Mutating a minibinder against a GNAT family acetyltransferase

The target is an acetyltransferase (GNAT) family protein from Enterobacterales.

Target sequence: MSLLTYTLLAKNHNKKDFNCGVPELNTYLQKYAGQDSRERFTKCYVAVDENNTVAGFYTLSSSAIDISGLPETMTKKLPRYPSVPAALLGRLAVDSEFAGKGIGGSLLVDAILNVSRSTTGIWALHVDAKDQAAKNFYLKYGFVAFQRKPNSLYLPITNTLLKELASFELA

Starting binder: MTAREKKRRLRQALKESKGLPFDERVKILREAFDDDDDDDDDDDDEEDEEELEELLRALIILAAYLAYRFLYYQ

The two are predicted to dock like this:
């Protein structure tokens, strides 16, 4: 059982040998994530073990959801804006040597907590699933598919969610 | 069954599934949400159904948090 630290990507994190099985994501972490963070295009968060080896990562960036892509039952209660503020979970990957240990779900929960604690207004976390397996993963956690873009999904950051998470922190 | 009682059933399902793997807890929560022994209570408020769906999603995320918190350092 490995204990992991969830934190912003830093120079002391060992990412050289990171391999999630998707070369584009390997290269992103290894070569581009630091630059994107310095230029404020994204924030890159990592799960690292006791040796600072990156077991997995995700990225968050600011985004917006066009309300025309949401169900009418949801838009009835939204402010009169053409879009609502959101966070994009642009990437989520787990190193193959760390697979099968729940780290993907752990990264997603960390992203939800990060978004829920944001100092700016964020109505939802959204994601673009690249295949059916990724889509099924997000659906399991309660994400909702957009009607016109079935491989794009969102999770509203509701007061109910915040209350349930807060009640367990106090216990 | 009232919305309040349906919310209590969801919370009880979470409590009773303690210790099971996350995927099994999600299944139990979704089954409790969709329980077929509910009467056709035509007093369903659209707002009540939305509140139940919000609670279900919140409890799924809470179950994930509880299942994975031992992976967090401190």

Every structure and outcome here is computed rather than measured, with effects on binding judged from predicted complexes.

1. Applied to the starting design, p.Ala58Ile is predicted to strongly disfavor binding. Ala58, on the binder's third helix, nestles against the target's Thr160, Leu161 and Glu164. With isoleucine there, no reliable binding pose emerges. I infer that the two helices sit so close that a methyl group fits and a larger side chain does not. We keep the alanine.

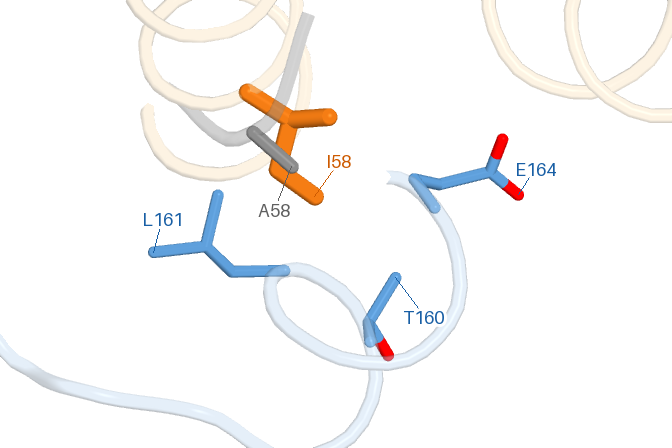
Here is p.Ala58Ile beside the target's Thr160, Leu161 and Glu164, with the old side chain gray, the new one orange and target residues blue. Each close-up shows one of several predicted models, with close polar atoms joined by dashes; a bond that most other predictions lack is treated as absent in the text.

2. I'd call p.Leu71Phe neutral for predicted binding. Leu71, at the end of the binder's third helix, makes a backbone-to-backbone hydrogen bond with the target's Leu4. Phenylalanine only grazes the target's Met1, Ser2 and Leu3, so the ring seems to find no pocket to fill. The starting design remains the parent, our best so far.

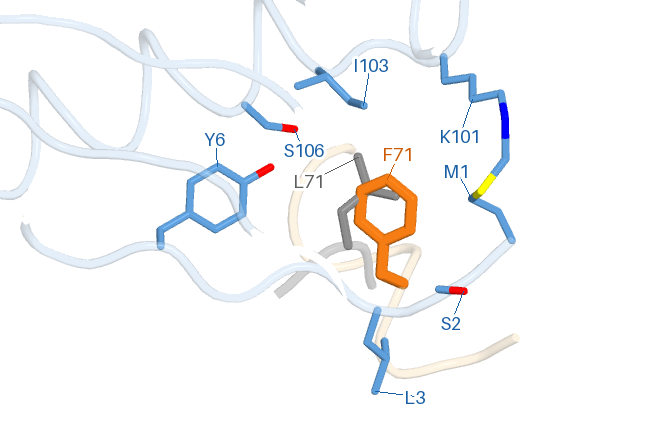
This is p.Leu71Phe with target residues including Met1, Ser2, Leu3 and Tyr6.

3. Predicted binding after p.Glu54Lys/p.Arg57Lys/p.Leu66Ile: sharply reduced. In the parent's third helix, Glu54 touches the target's Thr158 and hydrogen-bonds to Thr160, Arg57 lies against its Gly142, and Leu66 against its Phe168. The variant has no dependable pose to inspect. Lysine cannot accept a hydrogen bond as glutamate does, which may matter, but we cannot separate the three mutations. None is kept.

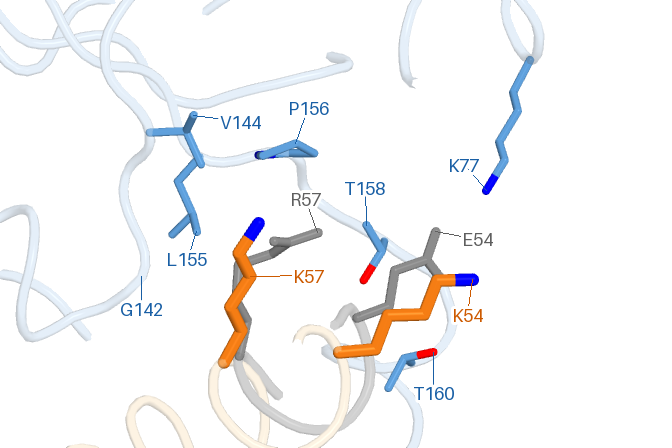
The mutations p.Glu54Lys and p.Arg57Lys appear with the target's Gly142, Val144, Thr158 and Thr160.

4. For p.Leu62Val, the predicted outcome is a gain of affinity. Leu62, in the binder's third helix, rests on the target's Phe168. Valine, although shorter, meets Glu164 and Leu165 as well, and Leu14 in the binder's first helix now reaches Phe168 too. My reading is that a compact hydrophobic side chain lets the binder settle more snugly against this target helix. This variant becomes the parent.

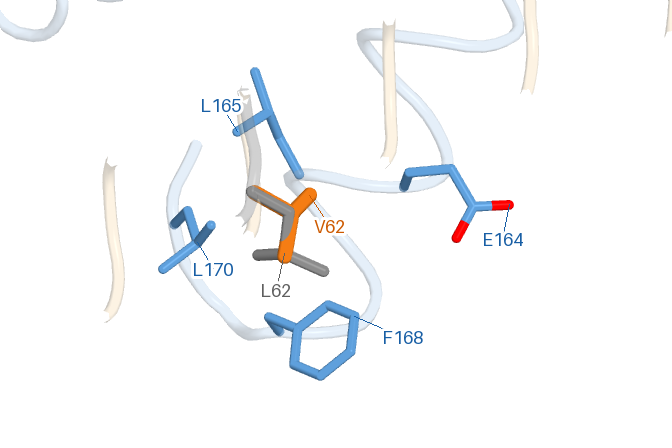
Here p.Leu62Val is shown with the target's Glu164, Leu165, Phe168 and Leu170.

5. Once p.Leu59Arg/p.Tyr68Ile/p.Arg69Tyr is made, the modelled interaction is severely undermined. All three sit in the binder's third helix. Leu59 leans on the target's Glu164, while Tyr68 covers its Gly105, Ser106 and Tyr141 and hydrogen-bonds to that tyrosine. Arg69 has no stable partner. No convincing pose survives. Losing Tyr68's ring and hydroxyl is a plausible cause, though the other mutations could contribute. The parent stays.

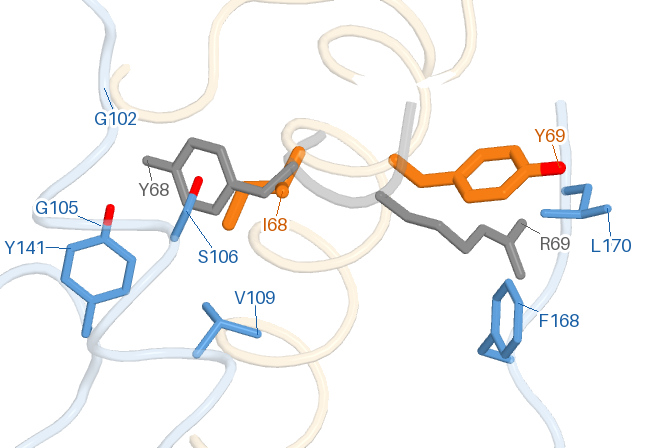
The mutations p.Tyr68Ile and p.Arg69Tyr are drawn with the target's Gly105, Ser106, Tyr141 and Phe168.

6. Applied to the parent, p.Glu54Asp/p.Tyr72Lys/p.Tyr73Arg is predicted to favor binding. The binder's Glu54 touches the target's Thr158 and Thr160 but hydrogen-bonds only to Thr160; the shorter aspartate bonds to both. In the binder's tail, Lys72 lies on the target's Tyr6, as tyrosine did. Tyr73 only brushed the target's Leu3, whereas Arg73 rests against its Leu3 and Glu50 and forms a backbone hydrogen bond with its Leu4. Elsewhere, the binder's Tyr65 gains the target's Leu165 and Phe168, and its Tyr68 gives up the hydrogen bond to Tyr141. A carboxylate suits threonine hydroxyls, and a positive tail may suit the nearby glutamate, but no single mutation can take the credit. All three go forward.

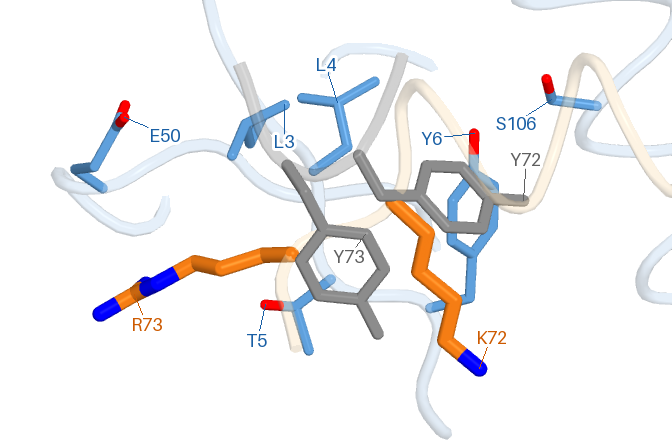
This view shows p.Tyr72Lys and p.Tyr73Arg with the target's Leu3, Leu4, Tyr6 and Glu50.

7. I'd call p.Arg73Lys a draw for predicted binding. At the binder's last position, lysine keeps the contact with the target's Leu3 and the backbone hydrogen bond to Leu4, but no longer touches the target's Glu50. That last contact therefore looks dispensable, at least while the positive charge remains. We stay with arginine.

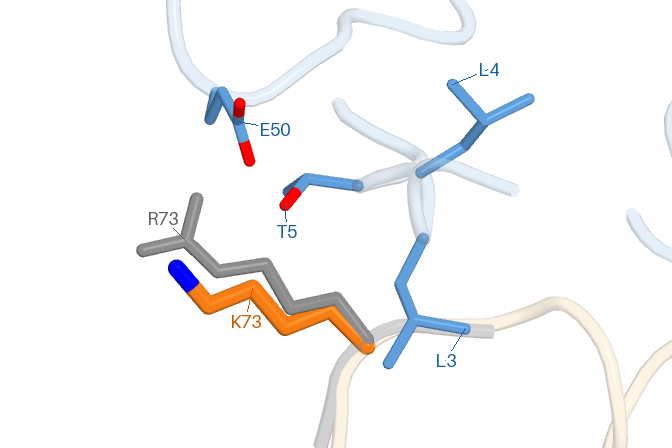
Here is p.Arg73Lys with the target's Leu3, Leu4, Thr5 and Glu50.

8. Modelled binding after p.Arg30Phe/p.Leu55Met/p.Ala64Glu: greatly reduced. Arg30, in the binder's second helix, hydrogen-bonds to the target backbone at Leu139 and Lys140; phenylalanine cannot, and loses touch. In the third helix, Met55 keeps leucine's contact with the target's Glu164 and adds Thr160. Ala64 touches the target's Tyr141, while Glu64 hydrogen-bonds to it and also presses on Gly105 and Val109. The lost backbone bonds, or a bulky charge in a tight and largely nonpolar spot, could outweigh those additions. We discard all three.

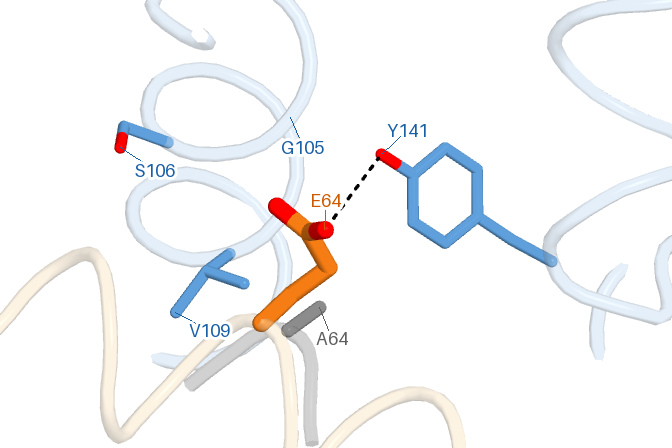
The mutation p.Ala64Glu is shown with the target's Gly105, Ser106, Val109 and Tyr141.

9. For p.Ala58Phe, the prediction is a large loss of affinity. Like alanine, the ring touches the target's Thr160 and Leu161, but it trades Glu164 for Thr158. The binder's Asp54, a helical turn away, loses its hold on Thr158, hydrogen bond included. Together with the isoleucine result, this suggests that position 58 has no room to spare. Alanine stays.

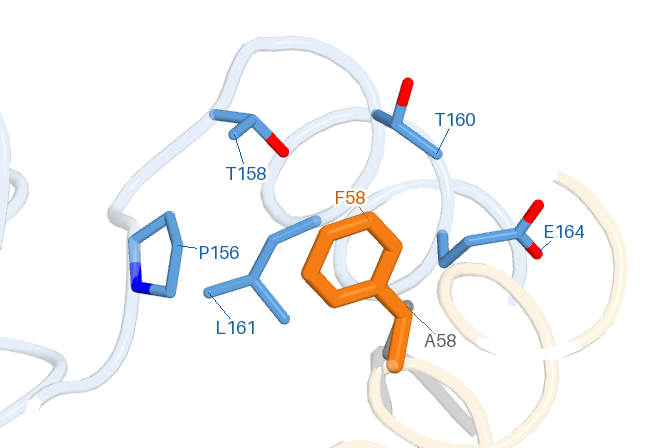
This is p.Ala58Phe among the target's Pro156, Thr158, Thr160, Leu161 and Glu164.

10. Once p.Glu46Asp is made, the predicted interaction is preserved as in the parent. Glu46, early in the binder's third helix, touches the target's Thr73 and forms a salt bridge with its Lys76. Aspartate keeps the bridge and drops the threonine contact. A flexible lysine can presumably reach either acid. The parent is unchanged.

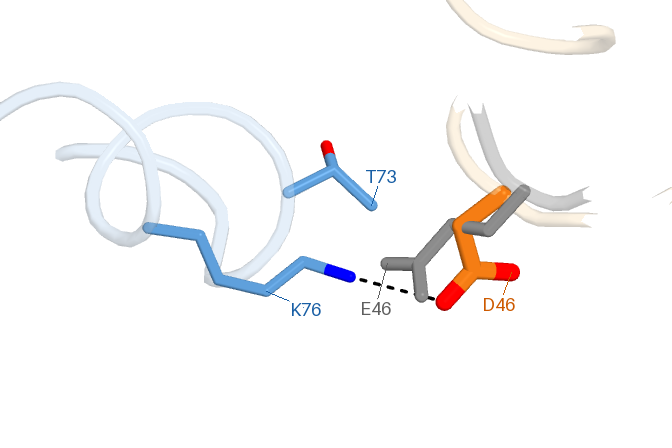
Here p.Glu46Asp appears with the target's Thr73 and Lys76.

11. Applied to the parent, p.Phe22Met/p.Val26Gln/p.Arg69Ile is expected to weigh heavily against binding. In the binder's second helix, Phe22 lies on the target's Lys140 and Tyr141, and Val26 skims Lys140. In this parent, Arg69 hydrogen-bonds to the backbone of the target's Phe168. None of the replacements holds a lasting contact, and the salt bridges from the binder's Arg11 to Glu164 and Asp23 to Lys140 disappear. Perhaps the Phe22 ring anchors the second helix, though it is not tested alone. We keep none of these.

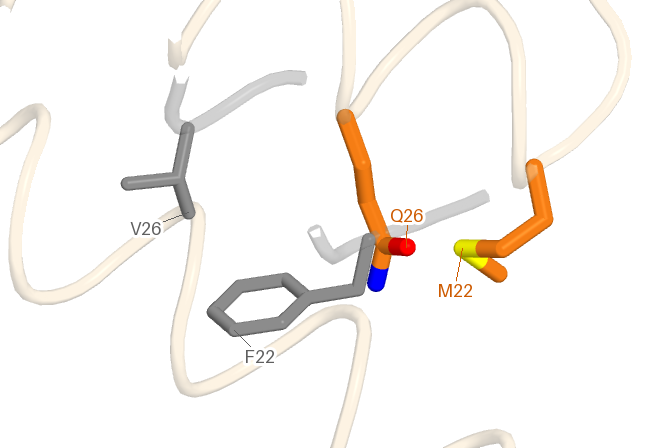
The mutations p.Phe22Met and p.Val26Gln are shown with the old binder laid onto the new pose, and no target residue is near enough to draw.

12. I'd call p.Phe70Leu neither a winner nor a loser for predicted binding. Phe70, near the end of the binder's third helix, rests on the target's Met1; leucine just brushes Leu3 instead. Contact with the very tip of the target chain seems to contribute little. The parent carries on.

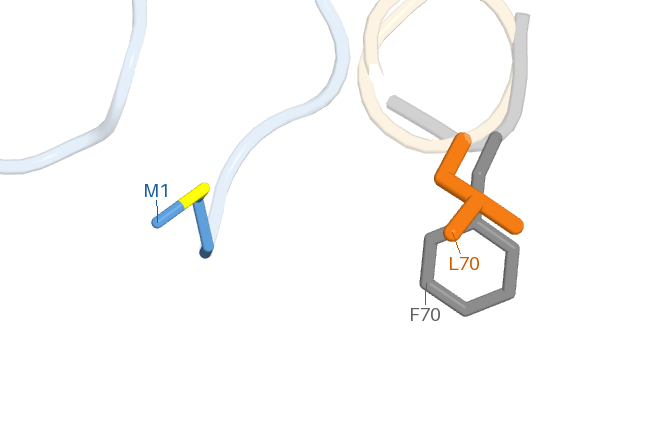
This view shows p.Phe70Leu with the target's Met1.

13. Predicted binding after p.Glu50Ile/p.Leu66Val/p.Arg69His: essentially unchanged. Along the binder's third helix, Ile50 still touches the target's Thr73 but cannot make glutamate's salt bridge to Lys77. Val66 sits on the target's Phe168 as leucine did, and His69 loses arginine's bond to that residue's backbone. Unless the effects cancel, neither polar link is essential, and position 66 tolerates a smaller hydrophobic residue. We retain the parent.

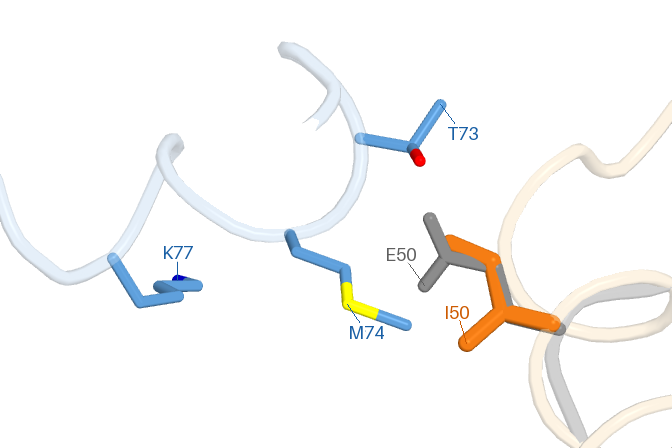
Here is p.Glu50Ile with the target's Thr73, Met74 and Lys77.

14. For p.Glu47Arg, the predicted outcome is no real change in affinity. Glu47, early in the binder's third helix, forms a salt bridge with the target's Lys77, while arginine finds no lasting partner. Even reversing the charge costs little, perhaps because an exposed salt bridge competes with water and the binder's Glu50 can still pair with that lysine. Glutamate stays.

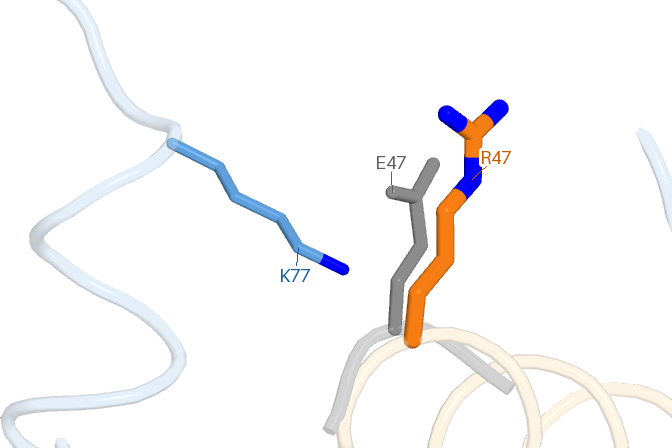
The mutation p.Glu47Arg is drawn with the target's Lys77.

15. Once p.Asp23Ile/p.Tyr68Phe/p.Phe70Tyr is made, the modelled interaction is weakened. In the binder's second helix, isoleucine gives up Asp23's salt bridge and hardly reaches the target's Lys140. In this parent, Tyr68 lies among the target's Tyr6, Ser106, Val109, Asp110 and Leu113, hydrogen-bonding to Asp110. Phenylalanine lacks the hydroxyl and shifts toward Gly102, Gly105 and Tyr141. The binder's Tyr70 leaves Met1 and grazes Leu3, and its Tyr65 loses Leu165 and Phe168. I suspect the missing polar links, but cannot apportion the loss. The variant is dropped.

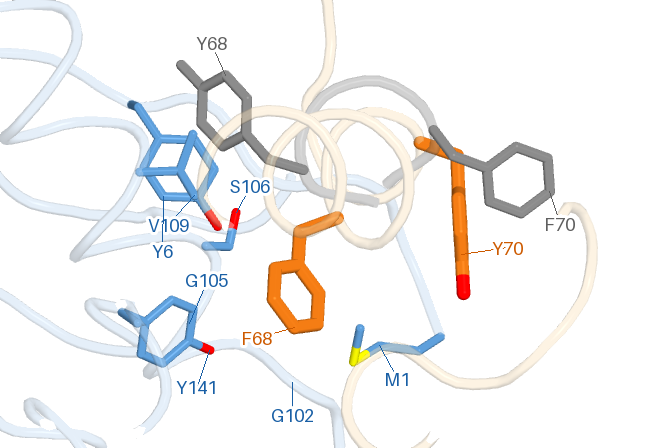
The mutations p.Tyr68Phe and p.Phe70Tyr appear with the target's Met1, Tyr6, Gly105, Ser106 and Tyr141.

16. Applied to the parent, p.Ala64Val is predicted to disfavor binding. The binder's Ala64 touches the target's Tyr141. Valine also reaches Gly105 and Val109, as glutamate did, while the neighbouring Tyr65 on the binder loses the target's Phe168. Added contact here probably means crowding, with the larger side chain nudging the helix out of place. We keep alanine.

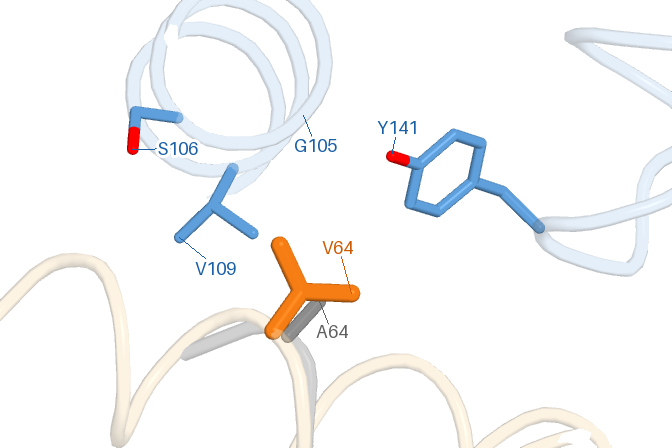
This is p.Ala64Val beside the target's Gly105, Ser106, Val109 and Tyr141.

17. I'd call p.Leu14Phe neutral for expected binding. From the binder's first helix, either side chain lies against the target's Phe168. With phenylalanine, the binder's Leu55 and Leu59 slip off the target's Glu164, so any benefit of pairing the rings may be offset. Leucine remains.

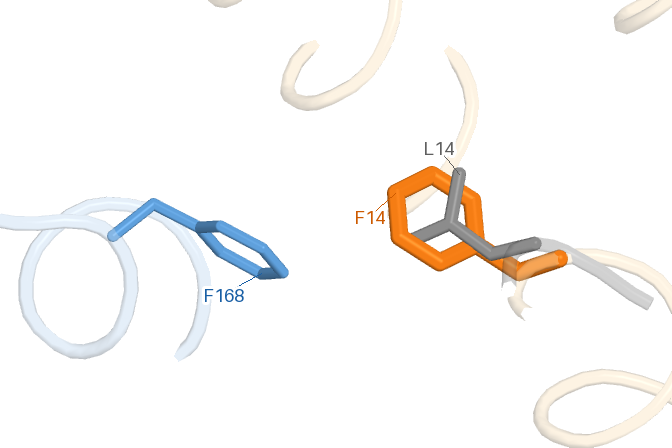
Here p.Leu14Phe is shown with the target's Phe168.

18. Computed binding after p.Glu50Val: about the same. The binder's Glu50 touches the target's Thr73 and forms a salt bridge with Lys77, and valine maintains neither contact. This agrees with the variant carrying isoleucine here, and suggests that this edge of the interface is forgiving. The parent stands.

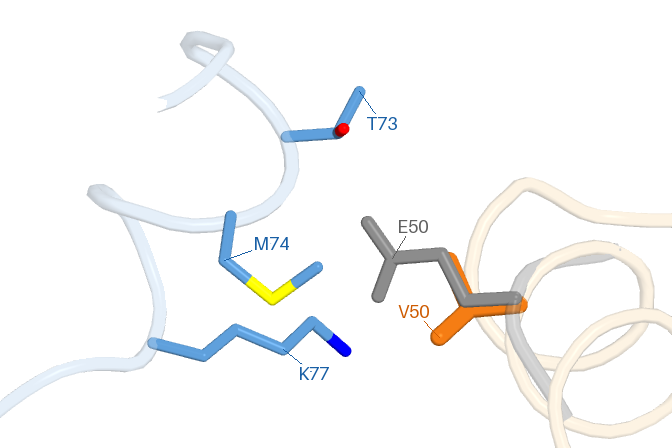
This view shows p.Glu50Val with the target's Thr73, Met74 and Lys77.

The best design overall is variant 6, carrying p.Glu54Asp/p.Leu62Val/p.Tyr72Lys/p.Tyr73Arg. It is predicted to bind far better than the starting design, with a confidently modelled interface.

Final binder: MTAREKKRRLRQALKESKGLPFDERVKILREAFDDDDDDDDDDDDEEDEEELEDLLRALIIVAAYLAYRFLKRQ

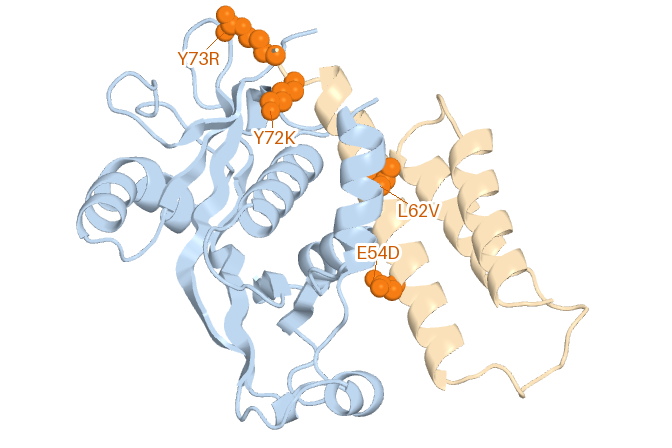
The whole final complex has the target in pale blue, the binder in pale orange and the side chains that differ from the start as orange spheres.

So what does this target want? The predictions favor a closely fitted third helix with small side chains at its tightest points: Ala58 against the target's Thr160, Leu161 and Glu164, Val62 against its Glu164, Leu165 and Phe168, and Ala64 against its Tyr141. The binder's Ile61 and Tyr65, never mutated here, cover the hydrophobic surface that includes the target's Val109, Ile112, Leu113 and Leu165.

Around that core, the favored design has Asp54 bonding to the target's Thr158 and Thr160, Tyr68 bonding to its Asp110, and a positive tail along its N-terminus. The binder's Phe22, Asp23 and Arg30 offer a ring, an acid and a hydrogen-bond donor to the target's Leu139 to Tyr141. Support for these choices comes from combined mutations, so it is less certain residue by residue.

Binder positions 14, 46, 47, 50, 70 and 71 tolerate the replacements tried, with no predicted gain. Above all, the predictions favor avoiding extra bulk at positions 58 and 64, even where it appears to add contact.